# Reading a nanobody interface on a BFN domain, one replacement at a time

The target is a BFN domain-containing protein from Oxalobacteraceae; the sequence used here may be a single domain of it. The binder is a nanobody of 118 residues, numbered sequentially along the chain rather than by an antibody scheme.

Target sequence: MSYSIQSIVALRGVFPCELPDALEVVELKGGVEMIPLGTIAREFHGIPFLPLTDEGDVELPSALTQLCTQIAMRGDFAYIEAEVFGGAGTQAYVLFSGGKAGSPIVANDAINYALQLLGVRTGKDSDEFESVGLGRHRETDSWLTHSPSIQIIEP

Starting binder sequence: EVQLVESGGGLVQPGGSLRLSCAASGYTFSSYNMGWYRQAPGKGREFVAAIDTDGDTLYADSVKGRFTISRDNSKNTVYLQMNSLRAEDTAVYYCAAWRPDSIQPSYWGQGTQVTVSS

The two are predicted to dock like this:
Amino acid sequence: MSYSIQSIVALRGVFPCELPDALEVVELKGGVEMIPLGTIAREFHGIPFLPLTDEGDVELPSALTQLCTQIAMRGDFAYIEAEVFGGAGTQAYVLFSGGKAGSPIVANDAINYALQLLGVRTGKDSDEFESVGLGRHRETDSWLTHSPSIQIIEP
Amino acid sequence: EVQLVESGGGLVQPGGSLRLSCAASGYTFSSYNMGWYRQAPGKGREFVAAIDTDGDTLYADSVKGRFTISRDNSKNTVYLQMNSLRAEDTAVYYCAAWRPDSIQPSYWGQGTQVTVSS
């Protein structure tokens, strides 16, 4: 089916206790955490929807870079995107190391590479995406308990 | 070993119909999402239709209302009913499979040619 994600991901312990407004941490499997950049978070922080995969931007938008660098992270983290329709589509990541954004990587398996770079390990029968449970929800807002996209539809 | 084998392709006139089949073997068919993709000469592969393990379907806008995907878990087979065919539907059609917790297909068929010509 469809899969759409826009999120920050890191190993447990990297995200600080205090986050900018409209952000929350969601626990994944395997000692990994995410900060979904859903409709409310994107609107609040001026973040474009899927800039690397949907819009084809070659650089991370400055609002997104500013958000990622303003968070007092305790280690490496990655920004990830995917837009997959019927199991085919585009993925991208940007690794942040030492507080600096790397170059965006757009590739079919970009999320697996990002997770590998963060230290995610797998068994022989699953990839990194599966092992951390990123398929549990198929859209960014679904990781958030209240489904904010419904609120956006109603003026 | 998972194998996907497409059949039912051929030559058909515009406005005609074809039914593609994809027979799967090797693993538990009912645990996989199934999809149809196509590739016309000189173009990239494009999504046509998908059906998940619960039977929910998704279609590309270009085929919505004309094509119907279905699955028969007792026969390990997914189907694509193609009605009101047009010249632009000419392509090699591929069957694909992936687990619900995967982002992309793990398995692909060899493809079957569909040609729509007057």

The structures and the outcomes alike are computed: a prediction model supplies them as plausible estimates, and nothing here has been measured.

The site on the target combines a greasy patch with a polar, acidic edge. Met1, Tyr3, Val84, Phe85 and Phe129 offer hydrophobic surface, Gly86 and Gly87 form a loop with exposed backbone, and Gln91 and Glu130 offer polar groups. In the starting binder, CDR2 residues Ala50, Asp52 and Leu58 lie against target Met1. Framework residues Tyr37 and Phe47 reach the glycine loop and its surroundings. CDR3 does the rest: Trp98 covers the glycines, Ser102 hydrogen-bonds to Glu130, Ile103 fills the greasy patch and Gln104 hydrogen-bonds to Gln91. Binder Asp101 sits near target Glu130, an unhelpful pairing of like charges.

Each design below is compared with the incumbent, the best design so far.

## 1. Asp52→Gln

In CDR2 of the binder, Asp52→Gln is the only replacement. The design is inferior to the incumbent by the score, so the starting binder stays. Asp52 rests against target Met1, whereas the model finds no reliable placement for Gln52. The loss of the negative charge may be what hurts, since glutamine is similarly polar but neutral.

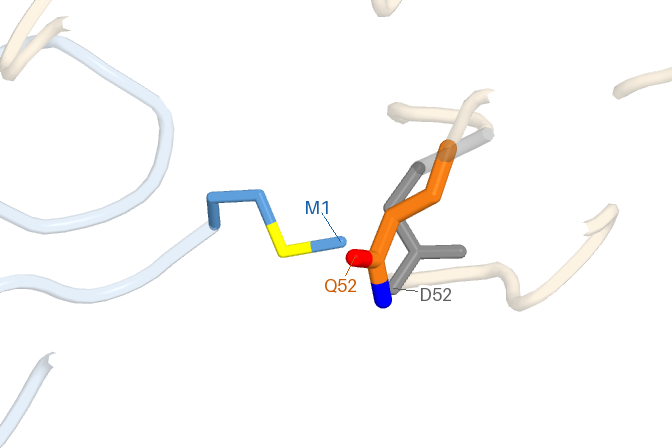
Binder Asp52→Gln beside target Met1, with the old side chain in gray, the new one in orange and the target in blue. Each close-up shows one of several predicted models, with close polar atoms joined by dashes; a bond that most other predictions lack is treated as absent in the text.

## 2. Trp98→Leu

This design carries Trp98→Leu, in CDR3. It scores about level with the incumbent, which is therefore kept. Trp98 lies across target Gly86 and Gly87; Leu98 makes only marginal contact with them, as might be expected of a smaller side chain. The contacts do not show why so much lost surface costs so little.

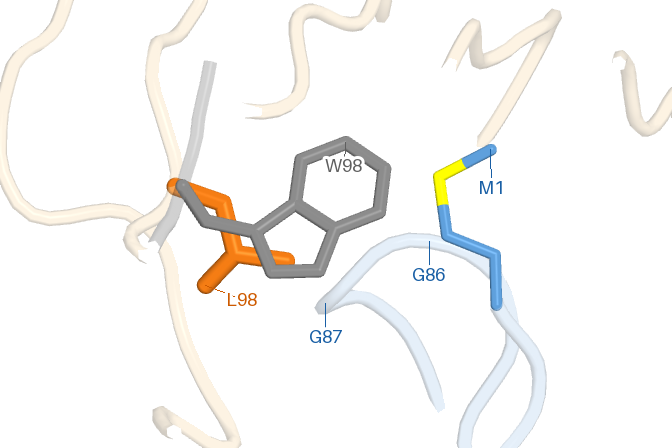
Binder Trp98→Leu near target Met1, Gly86 and Gly87.

## 3. Ser102→Tyr

Further along CDR3, the replacement is Ser102→Tyr. Predicted binding is weaker, and the incumbent stands. Ser102 hydrogen-bonds to target Glu130, but Tyr102 has no position the model trusts. Tyrosine keeps a hydroxyl group, so its much greater bulk is the likelier problem.

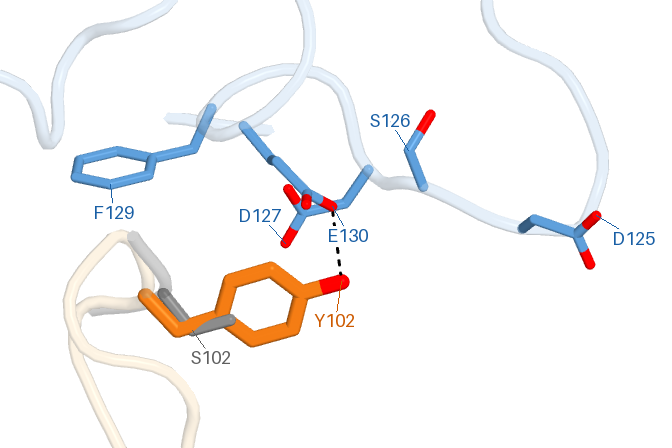
Binder Ser102→Tyr near target Asp125, Ser126, Asp127, Phe129 and Glu130.

## 4. Ala50→Leu/Thr57→Ile

Two CDR2 residues change together, Ala50→Leu and Thr57→Ile. The pair is inferior by the score, and neither is carried forward. Ala50 sits against target Met1 and Thr57 only grazes it; both new side chains are left without a dependable pose. Extra bulk may crowd this spot, though the design cannot say which replacement matters.

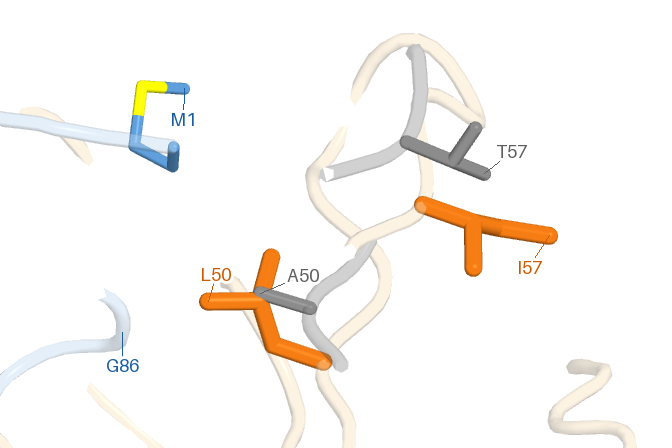
Binder Ala50→Leu and Thr57→Ile near target Met1 and Gly86.

## 5. Gln104→Asn

Here CDR3 receives Gln104→Asn, which shortens the side chain but keeps its amide. The design is far superior by the score and becomes the incumbent, so Asn104 is carried forward. The hydrogen bond to target Gln91 survives, and the Asn104 side chain adds one to the backbone of target Asn108. Nearby, Ser102 trades its hydrogen bond with Glu130 for one with Asp127. There are losses too: Pro100's backbone hydrogen bond to Arg138 and Ile103's contact with Gln91. The shorter amide probably suits this polar corner better.

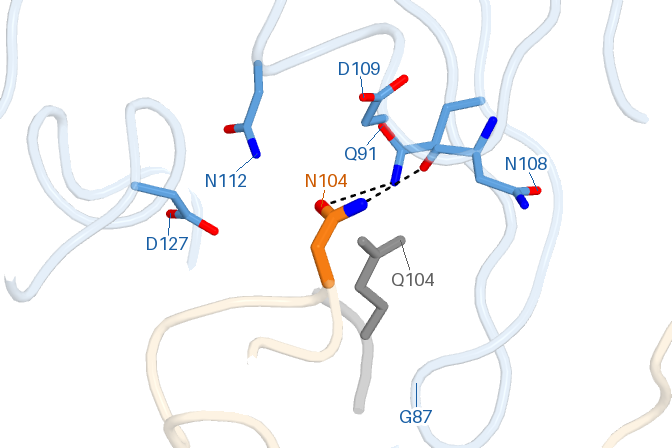
Binder Gln104→Asn near target Gly87, Gln91, Asn108, Asp109, Asn112 and Asp127.

## 6. Ser102→Phe/Pro105→Asn

Two CDR3 replacements, Ser102→Phe and Pro105→Asn, are made on the new incumbent. Predicted binding is far weaker, and both are dropped. Ser102 now hydrogen-bonds to target Asp127, while Pro105 merely brushes Gly87; neither new residue is placed with confidence. Phenylalanine is large and cannot replace the serine's hydrogen bond, a plausible part of the cost, but Asn105 may contribute.

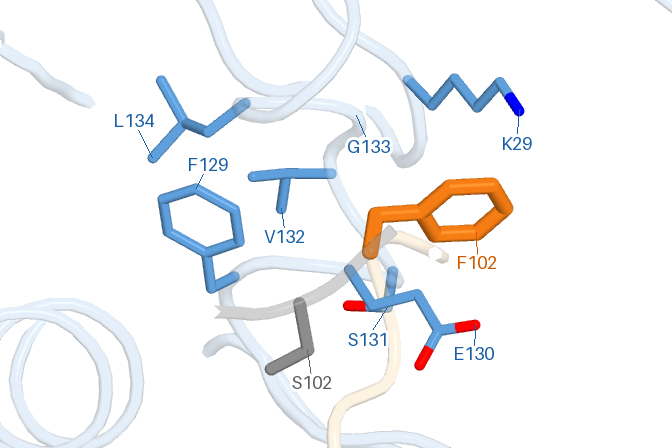
Binder Ser102→Phe, laid onto the earlier design's pose, near target Lys29, Phe129, Glu130, Ser131, Val132, Gly133 and Leu134.

## 7. Ile51→Val/Arg99→Gly

This design joins Ile51→Val in CDR2 to Arg99→Gly in CDR3. It is inferior to the incumbent, which remains unchanged. Residue 51 grazes target Met1 before and after. Arg99, by contrast, packs against target Glu130 and forms a salt bridge with it, and Gly99 has no steady contact. Losing that charge pairing is the likeliest reason, although the framework also shifts: Tyr37 moves its hydrogen bond from the backbone of Gly86 to that of Gly87, and Phe47 leaves Phe85 for Ala88.

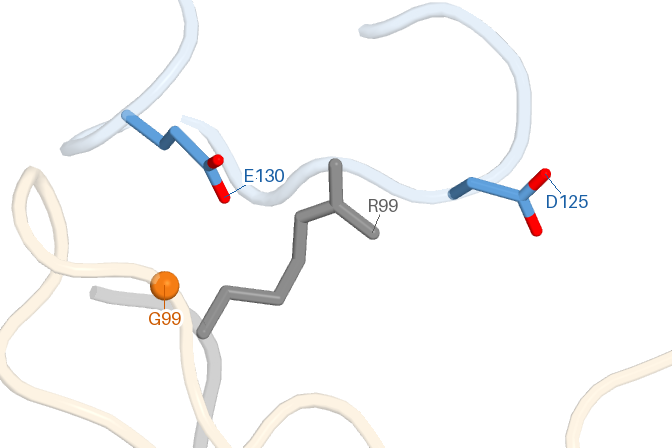
Binder Arg99→Gly near target Asp125 and Glu130.

## 8. Ser102→Ala

A single replacement, Ser102→Ala, removes little more than a hydroxyl group. The result is far inferior by the score, so Ser102 stays. That residue's hydrogen bond to target Asp127 cannot be made by an alanine side chain, and the model gives Ala102 no firm pose. With nothing else changed, the design suggests that a polar group matters here.

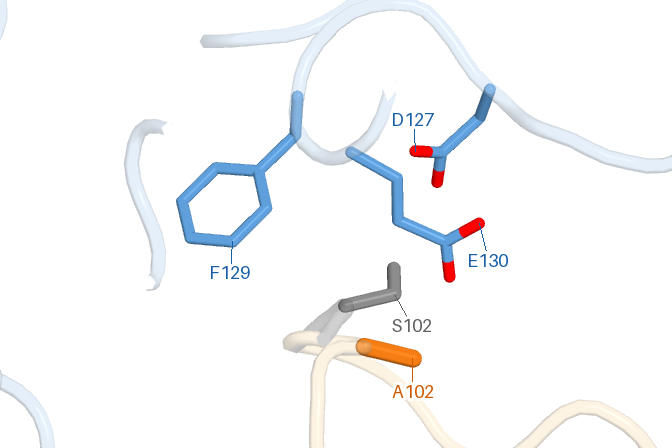
Binder Ser102→Ala near target Asp127, Phe129 and Glu130.

## 9. Asp52→Gly/Arg99→Tyr

CDR2 and CDR3 each change once, through Asp52→Gly and Arg99→Tyr. Predicted binding is far weaker than the incumbent's, and both replacements are discarded. Asp52 had lain against target Met1, and Arg99 had held its salt bridge with Glu130; no trustworthy contact replaces either. Both replacements remove a charge, which may explain the drop, but their shares cannot be separated.

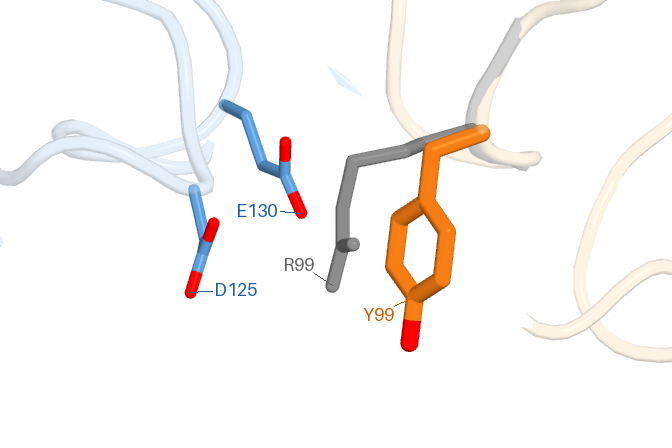
Binder Arg99→Tyr, laid onto the earlier design's pose, near target Asp125 and Glu130.

## 10. Pro100→Leu/Ser102→Arg

The next pair is Pro100→Leu and Ser102→Arg, both in CDR3. By the score this design is far inferior, and the incumbent holds. Pro100 has only slight contact with target Arg138, while Ser102 has its hydrogen bond to Asp127. Neither newcomer gains a confident position. A positive charge might look attractive beside Asp127 and Glu130, so arginine's size may be what counts against it.

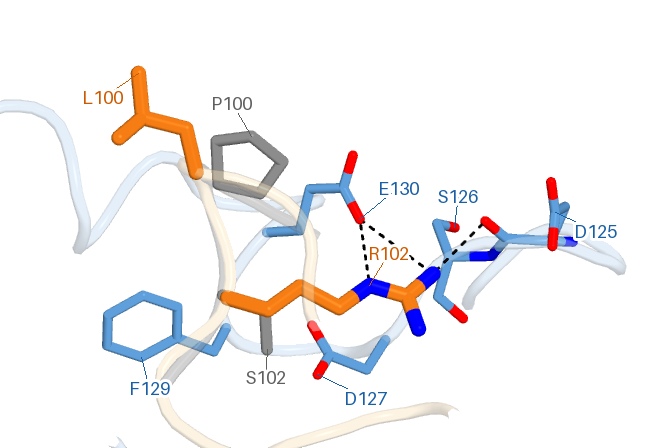
Binder Pro100→Leu and Ser102→Arg near target Asp125, Ser126, Asp127, Phe129 and Glu130.

## 11. Thr57→Leu/Ser102→Val

Thr57→Leu in CDR2 is combined with Ser102→Val in CDR3. The outcome is a far weaker predicted binder, and neither replacement is kept. Thr57 scarcely meets target Met1, but Ser102 hydrogen-bonds to Asp127. Valine's side chain has no polar group to do the same, a probable contributor, and the model is unsure where either new residue sits.

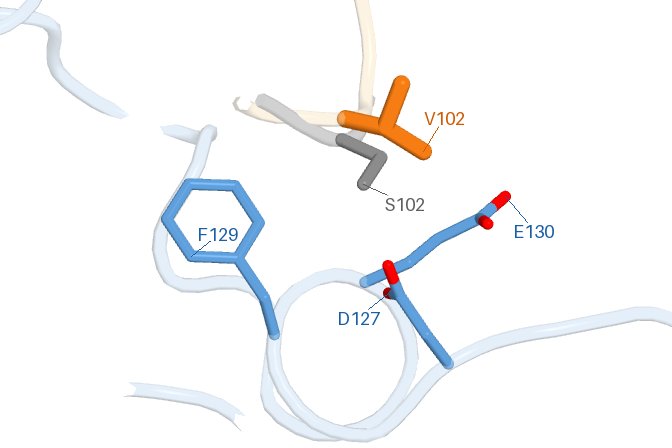
Binder Ser102→Val near target Asp127, Phe129 and Glu130.

## 12. Asn33→Arg/Asn104→Arg

Two arginines enter, Asn33→Arg in CDR1 and Asn104→Arg in CDR3. The design falls far below the incumbent by the score, and the asparagines remain. Asn33 touches target Met1 lightly; Asn104 hydrogen-bonds to Gln91 and to the backbone of Asn108. No reliable contact is seen for either arginine. Their length and charge may fit poorly where a compact amide sat, though the pair hides which one does the damage.

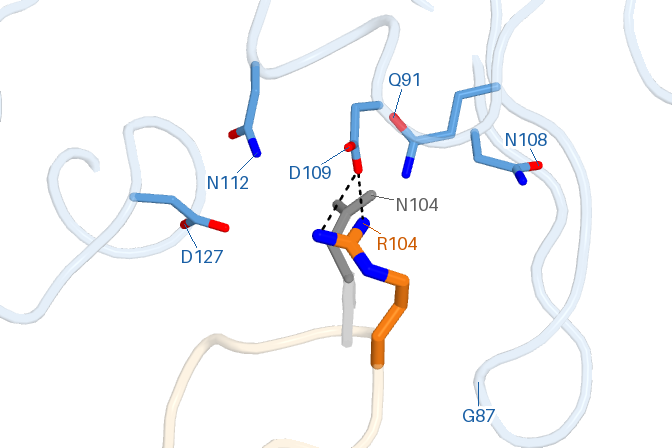
Binder Asn104→Arg near target Gly87, Gln91, Asn108, Asp109, Asn112 and Asp127.

## 13. Leu58→Thr/Trp98→Asn

Leu58→Thr in CDR2 and Trp98→Asn in CDR3 are tried together. Predicted binding is far weaker, and the incumbent is retained. Leu58 packs against target Met1 and Phe85, and Trp98 against Gly86 and Gly87, but the replacements settle into no clear pose. Both swap a large hydrophobic side chain for a smaller polar one, which probably sacrifices packing.

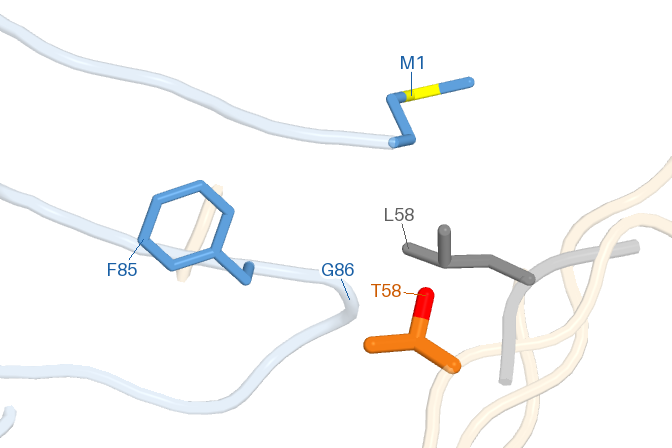
Binder Leu58→Thr near target Met1, Phe85 and Gly86.

## 14. Asn104→Tyr

Asn104→Tyr is made alone in CDR3. It is inferior by the score, so Asn104 persists. Yet the contacts look richer: Tyr104 keeps the hydrogen bond to target Gln91, packs on Gln91, Asp109, Asn112 and Phe129, and exchanges the backbone of Asn108 for that of Asn112. Arg99 also gains a salt bridge with Asp127. Nothing in these contacts explains the poorer result, a reminder that counting them is not enough.

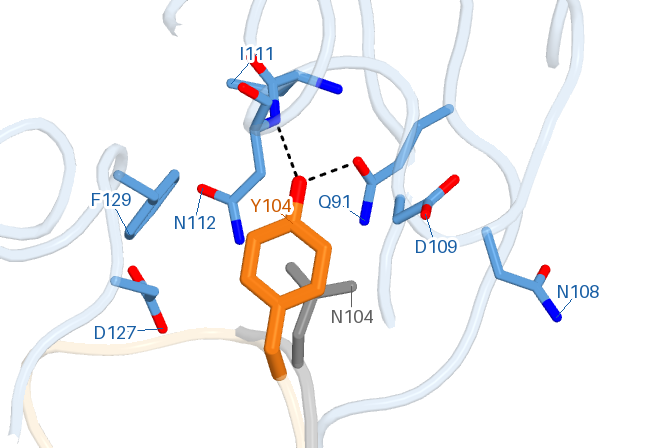
Binder Asn104→Tyr near target Gln91, Asn108, Asp109, Ile111, Asn112, Asp127 and Phe129.

## 15. Trp98→Lys

CDR3 now takes Trp98→Lys by itself. The design is inferior to the incumbent, and Trp98 is kept. Where the tryptophan covers target Gly86 and Gly87, Lys98 packs on Gly87 alone; Ile103 picks up contact with Gln91. Exchanging a broad aromatic surface for a flexible charged chain is a likely cause.

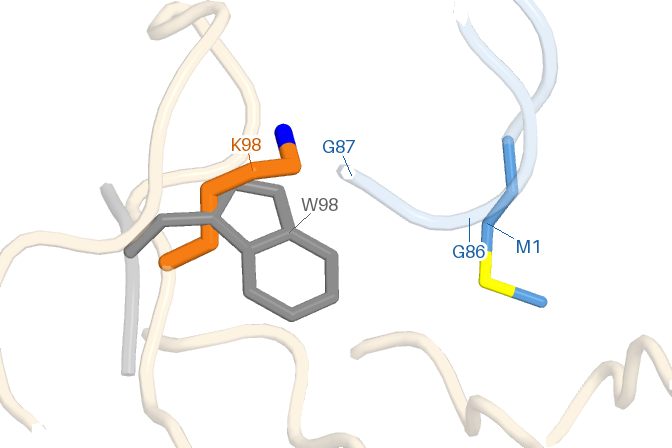
Binder Trp98→Lys near target Met1, Gly86 and Gly87.

## 16. Leu58→Tyr/Ser102→Asn

One replacement falls in CDR2, Leu58→Tyr, and one in CDR3, Ser102→Asn. The design is superior by the score; it becomes the incumbent, adding Tyr58 and Asn102 to Asn104. Tyr58 still packs on target Met1, now also on Gly86, and its side chain hydrogen-bonds to the backbone of Met1. Asn102 retains the hydrogen bond to Asp127 and packs on Phe129. Phe47 shifts from Phe85 to Gly87 and Ala88, Pro100 regains its backbone hydrogen bond to Arg138, and Tyr37 loses its contacts with Gly86 and Ala88. Both new side chains can pair polar groups with packing, which may help, but the credit cannot be divided.

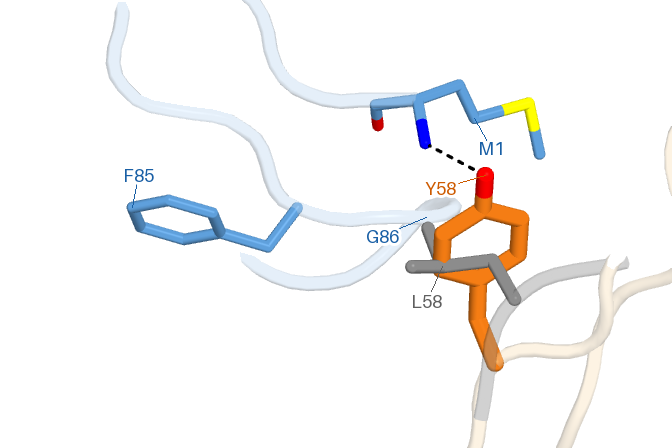
Binder Leu58→Tyr near target Met1, Phe85 and Gly86.

## 17. Met34→Glu/Pro100→Trp

Met34→Glu in CDR1 accompanies Pro100→Trp in CDR3. Predicted binding is stronger than the incumbent's, and both replacements are carried forward. Their own contacts do not explain it: residue 34 has no steady target contact before or after, and Trp100 only skims Arg138, without the backbone hydrogen bond Pro100 made. The gains lie elsewhere. Tyr37 hydrogen-bonds to the backbone of target Gly87, Trp98 packs on Gly87, and Asn102 adds a hydrogen bond to Glu130, while Asn102's packing on Phe129 and a hydrogen bond from Asn104 to Asp127 disappear.

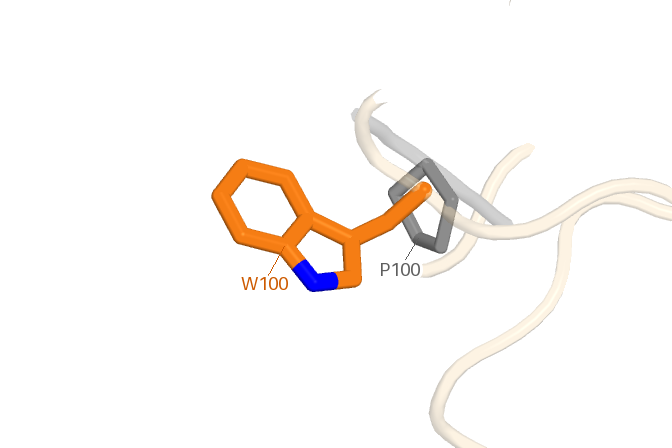
Binder Pro100→Trp, with no target residue close enough to be drawn.

## 18. Arg99→Asn/Asn102→Lys

Two neighbours in CDR3 change, Arg99→Asn and Asn102→Lys. This design is far inferior by the score, and the incumbent is unchanged. Arg99 forms the salt bridge with target Glu130, and Asn102 hydrogen-bonds to both Asp127 and Glu130; the model commits to no pose for their replacements. Asparagine cannot supply arginine's charge, a likely loss, but the effect of Lys102 is not isolated.

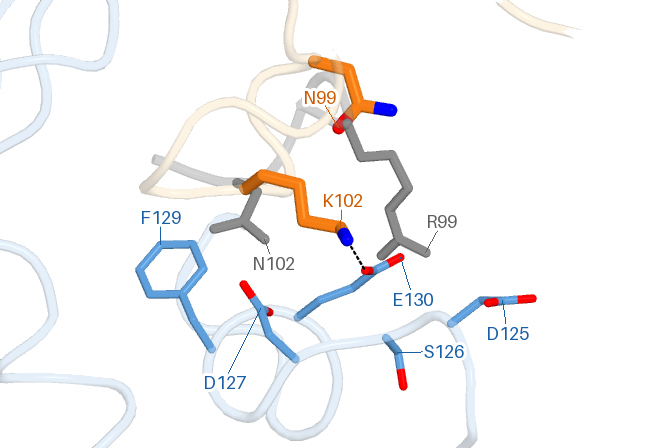
Binder Arg99→Asn and Asn102→Lys near target Asp125, Ser126, Asp127, Phe129 and Glu130.

## The best design

The overall best is the design from section 17, predicted to be far better than the starting binder. It carries Met34→Glu, Leu58→Tyr, Pro100→Trp, Ser102→Asn and Gln104→Asn.

Best binder sequence: EVQLVESGGGLVQPGGSLRLSCAASGYTFSSYNEGWYRQAPGKGREFVAAIDTDGDTYYADSVKGRFTISRDNSKNTVYLQMNSLRAEDTAVYYCAAWRWDNINPSYWGQGTQVTVSS

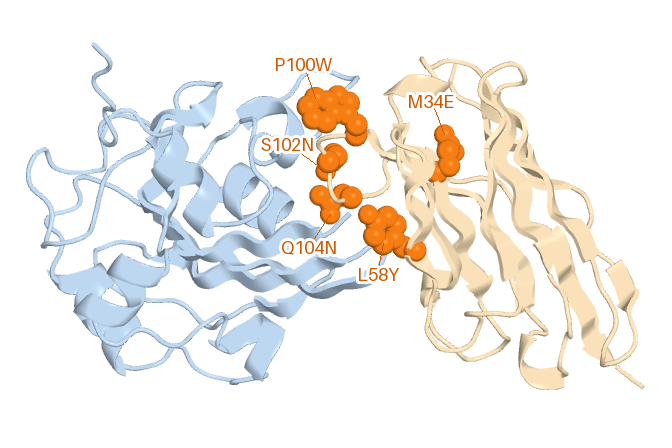
The whole complex, with the target in pale blue, the binder in pale orange and the side chains that differ from the start as orange spheres.

## What this target wants from a binder

The predictions favor a CDR3 that meets the target's acidic edge with small polar groups and one well-placed positive charge. At 102, serine or asparagine serves. Alanine and tyrosine each do worse alone, and phenylalanine, valine, arginine and lysine all appear in losing pairs. Position 99 favors arginine, opposite target Glu130; glycine, tyrosine and asparagine all lose there, though always alongside another replacement. At 104, asparagine beats glutamine and tyrosine in single replacements, and arginine fares badly in a pair.

The greasy side needs surface. Trp98 is the safest choice over the glycine loop: lysine is worse, asparagine loses in a pair, and leucine is level, but only in the starting binder. At 58, tyrosine looks promising against Met1, although it arrived together with Asn102. Ile103, Phe47 and Tyr37 also contact the target in the best design, but no replacement tests them.

Near Met1, the predictions favor keeping Asp52, and they give no support for bulkier residues at 50 and 57, which were changed only in pairs. Glu34 and Trp100 came as a pair, and their benefit remains unexplained. Asp101 still sits close to Glu130 with like charge, an untested weak point. Above all, avoid removing the polar group at 102, and do not judge a replacement by its number of contacts alone.